Designing a minibinder against a limonene-1,2-epoxide hydrolase domain-containing protein

The target was a limonene-1,2-epoxide hydrolase domain-containing protein from Mycobacteriaceae: MGFAKAWRSREPEEVVRAELSAWSRLNVDEIVSYFADDAVWDNVPLGAVSGHEEIRTAVQGYVDRTTQGNIEIVNLAVAGSVVLTERVDHFVYDGRPIHARVMGAFEVHGDKITAWRDYFDVPNSAS

The starting binder was: NKKKKRKKKVLVFQTKFFLYIFFTQNGVPVSAEELTKLAEEYVKKDGKKITQEDAEKILKKVLK

Predicted starting complex, target first:
């Protein structure tokens, strides 16, 4: 059974951890490599991009403004093909430090992320 | 023209994220609907990547 384990698809957790780790290297090709060609990447309060071209362009846009990144996974849970993460995303974005608290949901199929939804607070006029 | 529409969609997506971070760091509450409106209006004007200077102008208008 060890032999069969070595040849099966990466576990969903492995894929997600690898994708998140790639942001510390800020390499667009590496970051994009974990997305399926028809993936949907959704900043749930703000909207989504979908498909290889839109995702690559979005990733490039983030990387162009970012000089340092580190995604801190606080907690992680796996339910079949779904990975849930509680995170603090640490970035230096357009010269300013960001420490964004995010809950993410990932759907993983065939060693690729097919859906990535990030849930985070958006300010509102009720204070 | 499909390529141009895709670039505009992603530019709006990126602009919304920029404004979200900018407003959050300035402690200014603004709804997701308002962020979308601001981002779409900015991109519609001349289709460029948002700058900190332009975001500051937008913030000043929101605070009035």
């Amino acid at each position: 059974m060890g032999f069969a384990k070595a040849w099966r698809s990466r576990e969903p957790e492995e894929v997600v951890r690898a994708e998140l780790s790639a942001w510390s290297r800020l390499n667009v090709d590496e970051i994009v490599s974990y997305f399926a060609d028809d993936a949907v990447w959704d900043n749930v309060p703000l909207g989504a991009v979908s498909g290889h071209e839109e995702i690559r362009t979005a990733v490039q846009g983030y990387v162009d403004r970012t000089t340092q990144g580190n995604i801190e996974i606080v907690n992680l849970a796996v339910a079949g093909s779904v990975v849930l993460t509680e995170r603090v995303d640490h970035f230096v974005y357009d010269g300013r430090p960001i420490h964004a608290r995010v809950m993410g949901a990932f759907e993983v199929h065939g060693d690729k992320i097919t859906a990535w939804r990030d849930y985070f607070d958006v300010p509102n006029s009720a204070s | 023209n499909k390529k141009k529409k895709r670039k505009k969609k992603v530019l709006v997506f990126q602009t919304k994220f920029f404004l979200y971070i900018f407003f959050t760091q300035n402690g200014v509450p603004v709804s997701a609907e308002e962020l979308t409106k601001l981002a779409e209006e900015y991109v519609k004007k001349d289709g460029k990547k948002i700058t900190q200077e332009d975001a500051e102008k937008i913030l000043k208008k929101v605070l009035k």

Every structure and binding outcome here was predicted by computation, and none was measured.

1. Changing the binder's Tyr20 to Phe, Val28 to Gly, Pro29 to Glu and Val30 to Pro seemed to hurt predicted binding badly. In the parent sequence, meaning the best design so far, Tyr20 on the first helix lay against the target's Leu46, Phe120 and Val122 and hydrogen-bonded to its Asp121 backbone. In the following loop, Pro29 touched target Pro123. The variant had no reliable placement, so the missing hydroxyl and the altered loop both remained suspects.

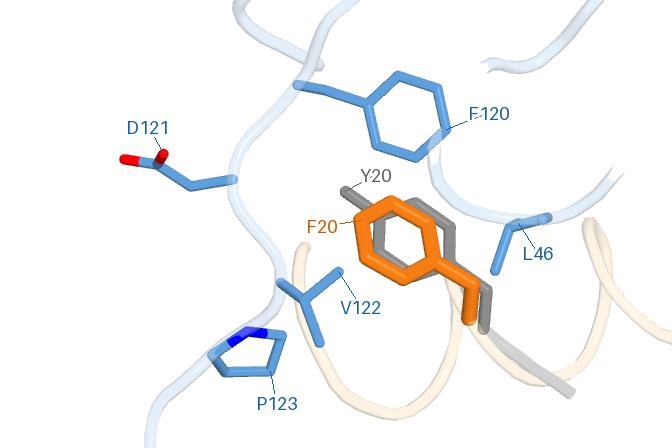
Tyr20 to Phe, with the old side chain gray, the new one orange and target residues, including Leu46, Phe120 and Asp121, blue. Only one of the repeated predictions is pictured each time, with dashes for its possible hydrogen bonds; a bond that most other predictions lack is treated as absent in the text.

2. Predicted affinity following Arg6 to Lys, Gln14 to Val and Thr36 to Val turned out far lower. Arg6 had rested on target Glu54 and Gln14 had hydrogen-bonded to the backbone of target Thr57, while Thr36, on the second helix, had no steady partner. The new complex was too uncertain to explain the loss.

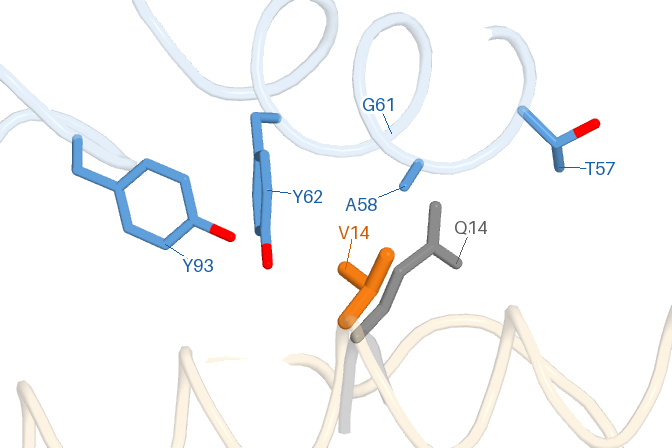
Gln14 to Val, near target Thr57, Ala58 and Gly61.

3. Per the model, Val10 to Ala, Lys16 to Ala and Phe17 to Gly probably impaired recognition of the target. Ala10 lost touch with target Ala58, and Ala16 traded a backbone hydrogen bond with target Leu46 for simple contact. Phe17 had leaned on target Tyr62 and Tyr93, whereas glycine hardly reached the surface. Glycine may also have loosened the helix.

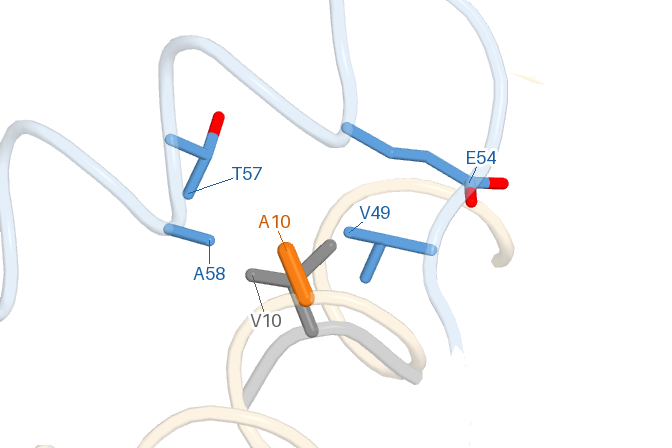
Val10 to Ala, facing target Glu54, Thr57 and Ala58.

4. Adding Phe17 to Leu, Phe18 to Gln and Ser31 to Leu was expected to make binding much weaker. The two phenylalanines had together covered the target's Tyr62, Arg65, Tyr93 and Asp94, while Ser31 in the loop only grazed the target. No dependable binding arrangement emerged, perhaps because both rings went at once.

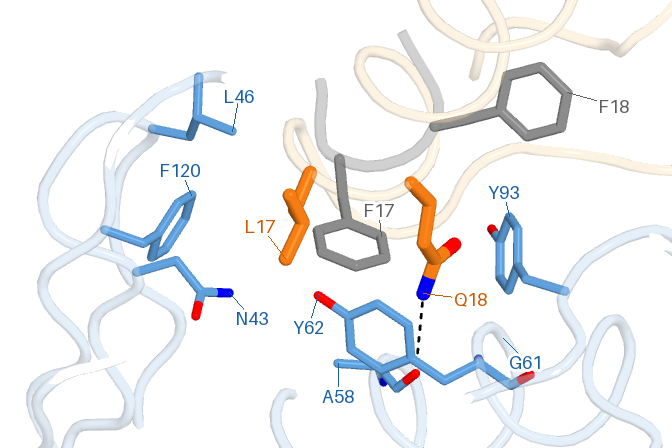
Phe17 to Leu and Phe18 to Gln, beside target Tyr62 and Tyr93.

5. The Phe17 to Gly, Phe18 to Val and Gln25 to Glu changes seemed to hurt modelled binding severely. The same rings were removed, along with the amide of Gln25, which had hydrogen-bonded to target Arg96 and the backbone of target Pro97. Glutamate could not donate such bonds, but without a trustworthy structure its share of the damage was unclear.

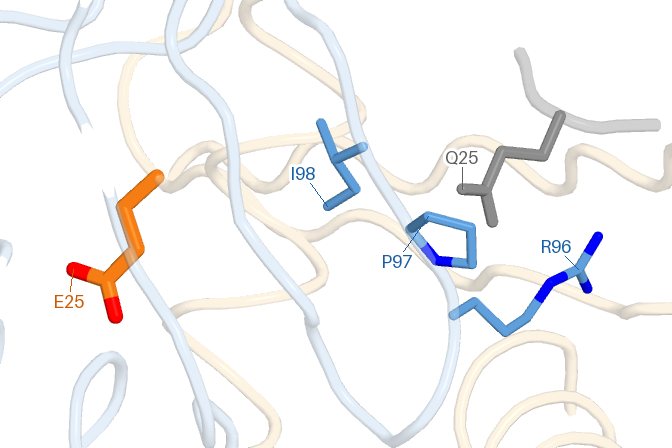
Gln25 to Glu, laid onto the earlier design's pose near target Arg96, Pro97 and Ile98.

6. Computed affinity following Lys16 to Phe, Phe18 to Leu and Gln25 to Asp turned out much lower. These changes removed the side chains that had hydrogen-bonded to target Leu46, Arg96 and Pro97, plus a ring beside target Tyr93. The model could not place this binder with confidence, and the starting design remained the parent sequence.

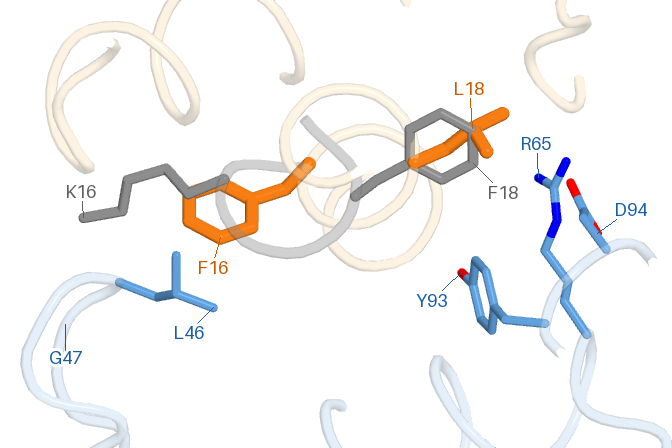
Phe18 to Leu and Lys16 to Phe, with target Leu46, Arg65 and Tyr93.

7. Per the model, Val10 to Ala, Gln14 to Val and Phe17 to Ser probably enhanced recognition, and all three entered the parent sequence. Ala10 still touched target Glu54 and Thr57, Val14 gave up glutamine's hydrogen bond to sit against target Ala58 and Gly61, and Ser17 hydrogen-bonded to target Asn43 and Tyr62. Serine may have supplied polar contacts that glycine and leucine could not, although it was never tested alone.

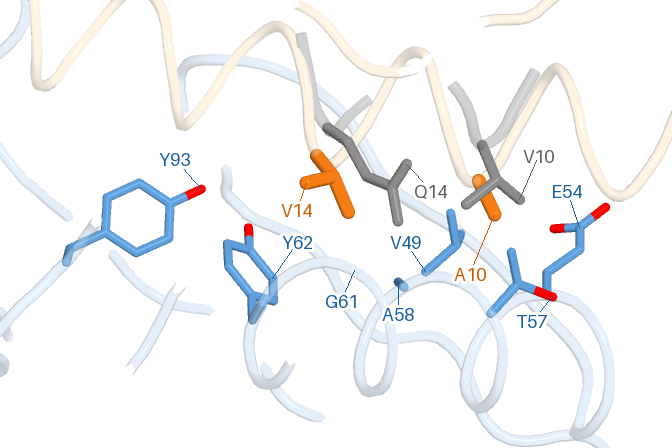
Val10 to Ala and Gln14 to Val, along target Glu54, Thr57, Ala58 and Gly61.

8. Adding Lys16 to Ala, Thr36 to Val and Lys49 to Glu left predicted binding about the same, so the parent sequence stood. Ala16 and Val36 both met target Leu46, while loop position 49 exchanged a salt bridge with target Asp64 for a like-charge pairing. Nonpolar gains may have offset the polar losses.

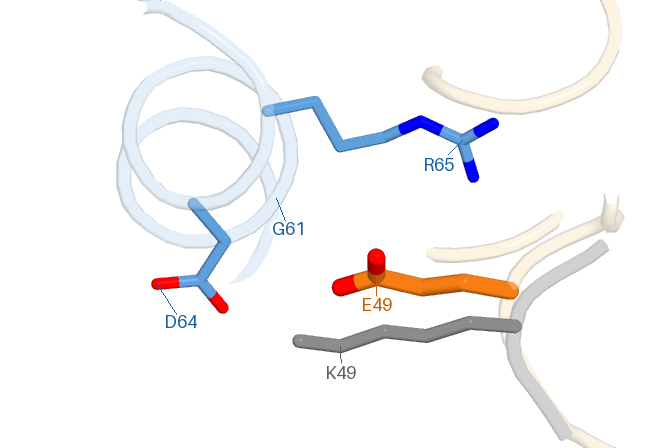
Lys49 to Glu, near target Gly61, Asp64 and Arg65.

9. The Arg6 to Tyr, Tyr20 to Asp and Ser31 to Tyr changes seemed to hurt predicted binding greatly. Position 6 lost a salt bridge with target Glu53, and Asp20 only brushed target Leu46, Phe120 and Val122. A short, charged side chain probably suited that hydrophobic patch poorly, and Tyr31's contact with target Asn124 and Ser125 did not compensate.

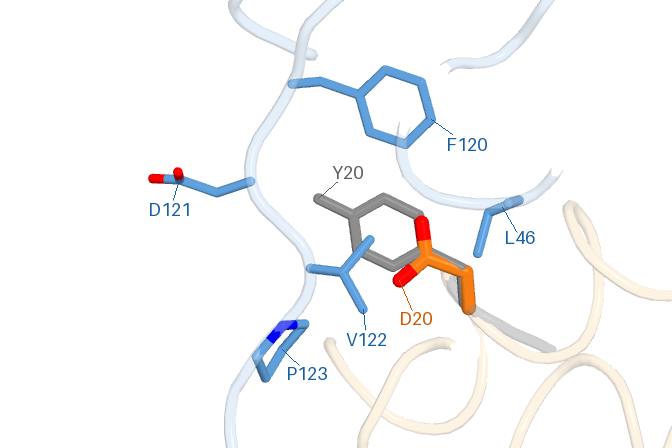
Tyr20 to Asp, facing target Leu46, Phe120 and Val122.

10. Modelled affinity following Lys3 to His, Lys9 to Tyr and Lys49 to Tyr turned out far lower. His3 gained a hydrogen bond to target Glu53, and Tyr49 one to the backbone of target Thr57, but the salt bridges to target Glu54 and Asp64 disappeared. Since design 8 had tolerated losing Lys49, the loss of Lys9 or the bulk of the tyrosines seemed a likelier cause.

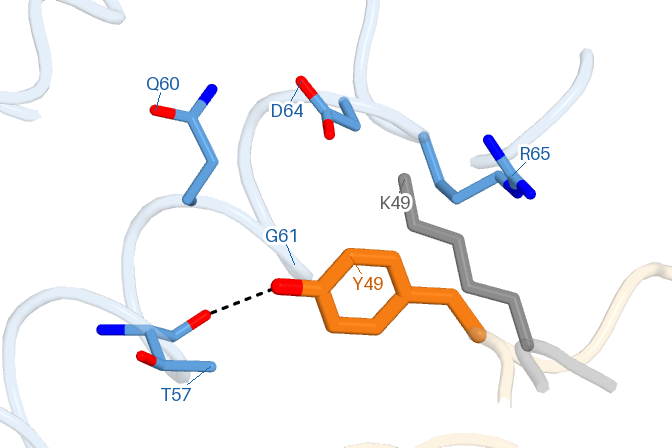
Lys49 to Tyr, beside target Thr57, Gly61 and Asp64.

11. Per the model, Arg6 to Pro, Phe18 to Trp and Lys49 to Arg probably impaired recognition severely. Arg6 and Lys49 had paired with target Glu53 and Asp64, and Phe18 had rested on target Arg65 and Tyr93. Proline could have disrupted the first helix, though there was no convincing complex to inspect.

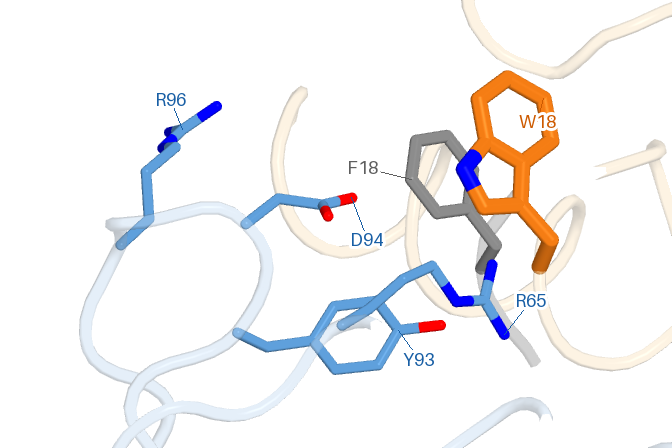
Phe18 to Trp, near target Arg65, Tyr93 and Arg96.

12. Adding Arg6 to Lys, Lys16 to Ala and Lys49 to Glu was predicted to make binding tighter, and this became the parent sequence. Lys6 kept the salt bridge to target Glu53, Ala16 stayed against target Leu46, and Glu49 lay along target Gly61, Asp64 and Arg65 despite the nearby negative charge. It differed from design 8 only at positions 6 and 36, and the contacts did not clearly explain the gain.

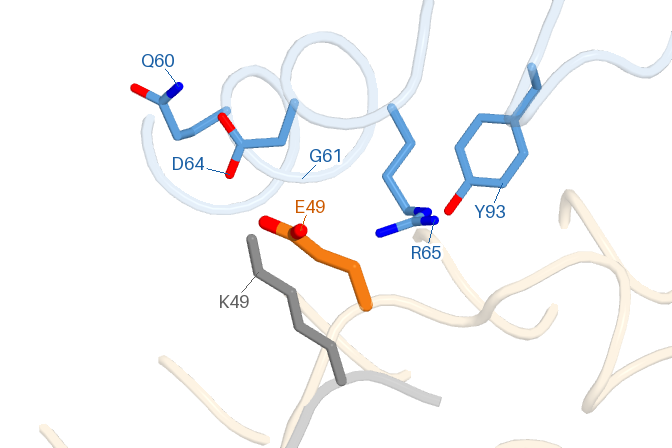
Lys49 to Glu, with target Gly61, Asp64 and Arg65.

13. The Phe13 to Arg, Phe22 to Val and Pro29 to Ile changes seemed to hurt computed binding badly. Phe13 had nestled among the target's Trp41, Asn43, Gly47, Ala48, Val49, Ala58 and Tyr62. Arginine made hydrogen bonds there but touched less of the pocket, and burying its charge was probably costly. Val22 also largely lost touch with target Arg96, while position 29 shifted to target Pro123.

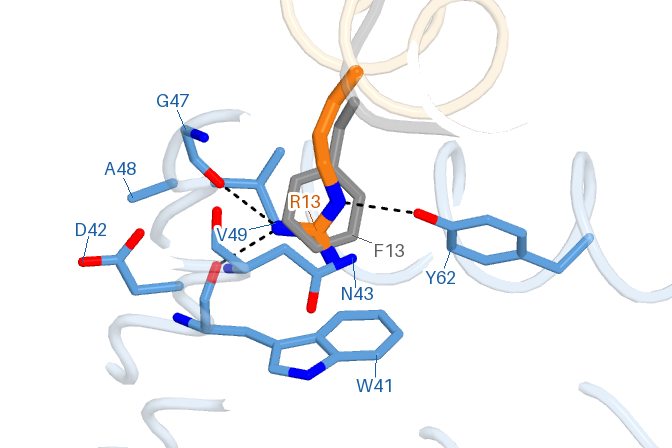
Phe13 to Arg, among target Trp41, Asn43, Val49 and Tyr62.

14. Predicted affinity following Val14 to Trp, Ser17 to Tyr, Phe22 to Tyr and Leu35 to Tyr turned out much lower. Tyr22 and Tyr35 kept their predecessors' partners, and Trp14 reached target Arg65. Tyr17 touched target Leu46 and Phe120 but lost serine's hydrogen bond to target Tyr62. Large rings at both 14 and 17 may have kept the helix from seating closely.

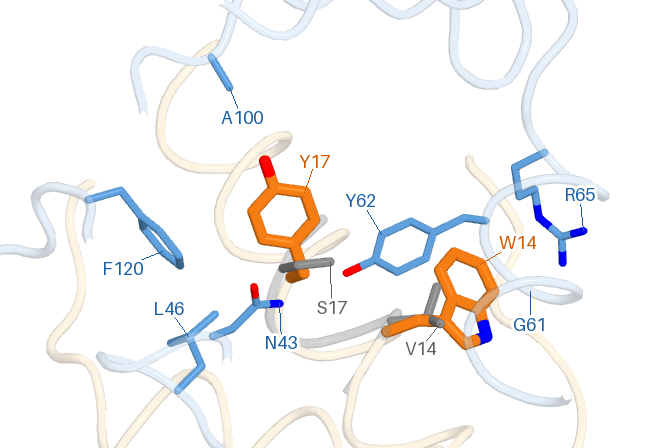
Val14 to Trp and Ser17 to Tyr, near target Leu46, Tyr62, Arg65 and Phe120.

15. Per the model, Lys8 to Glu, Phe22 to Glu, Val30 to Ala and Thr36 to Val probably enhanced recognition, and all were carried forward. Glu22 formed a salt bridge with target Arg96, where phenylalanine had merely rested. Ala30 made a backbone-to-backbone hydrogen bond with target Pro123, which valine had only grazed. Val36 replaced a hydrogen bond to target Leu46 with nonpolar contact, and Glu8 had no steady partner. Any of these changes could have contributed.

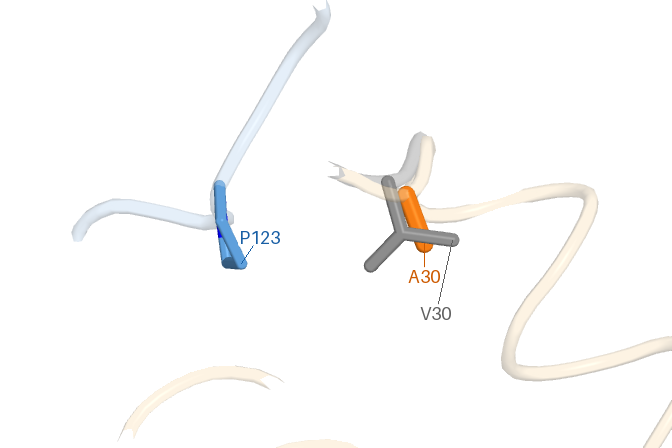
Val30 to Ala, beside target Pro123.

16. Adding Phe18 to Trp, Ile21 to Thr, Ala30 to Ile and Ser31 to Thr was expected to make binding weaker, and the changes were dropped. Positions 18, 30 and 31 kept their partners, but Thr21 lost target Tyr93 while retaining target Ile98. Reduced hydrophobic contact there, or tryptophan's extra bulk, may have been responsible.

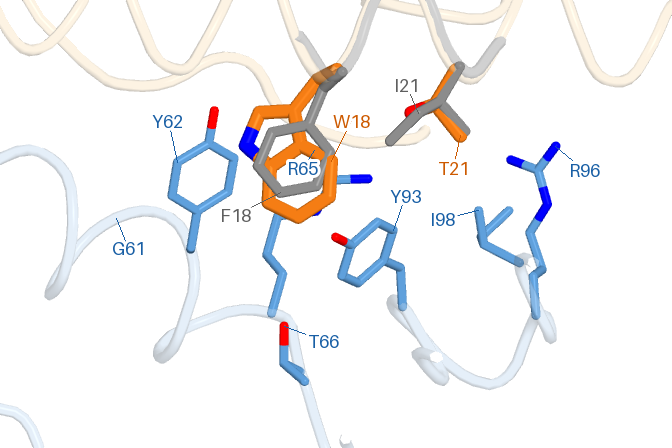
Phe18 to Trp and Ile21 to Thr, with target Tyr62, Arg65, Tyr93 and Ile98.

Design 15 was the best overall, with far better predicted binding than the start: NKKKKKKEKALVFVTASFLYIEFTQNGVPASAEELVKLAEEYVKKDGKEITQEDAEKILKKVLK

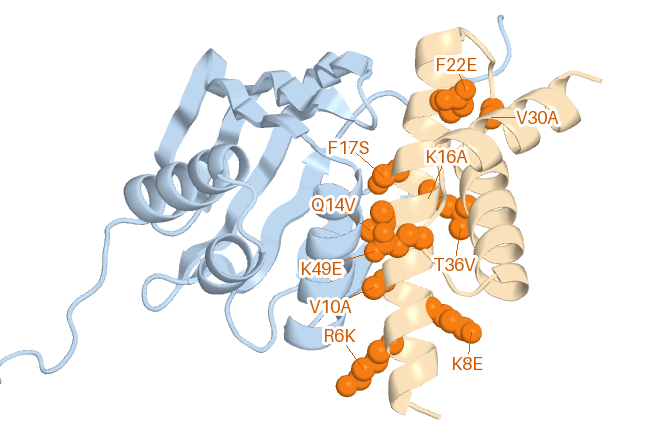
The final complex, with the target pale blue, the binder pale orange and side chains that differ from the start as orange spheres.

For this target, the predictions favored a helix anchored by Phe13 in the pocket around target Trp41, Val49 and Tyr62, by Tyr20 on target Leu46, Phe120 and Val122, and by Phe18 and Ile21 beside target Tyr93. Between these anchors they favored smaller side chains: Ala10, Val14, Ala16 and a hydrogen-bonding Ser17. At the edges, the binder's Lys6, Lys9 and Glu22 paired with target Glu53, Glu54 and Arg96, its nonpolar Leu35 and Val36 covered target Leu46, and its Ala30 backbone met target Pro123.

The predictions disfavored designs that put charge at binder position 13 or 20, replaced Phe18, crowded 14 and 17 with large rings, or introduced glycine or proline into the first helix. Because the changes always came in groups, each of these preferences remained an inference.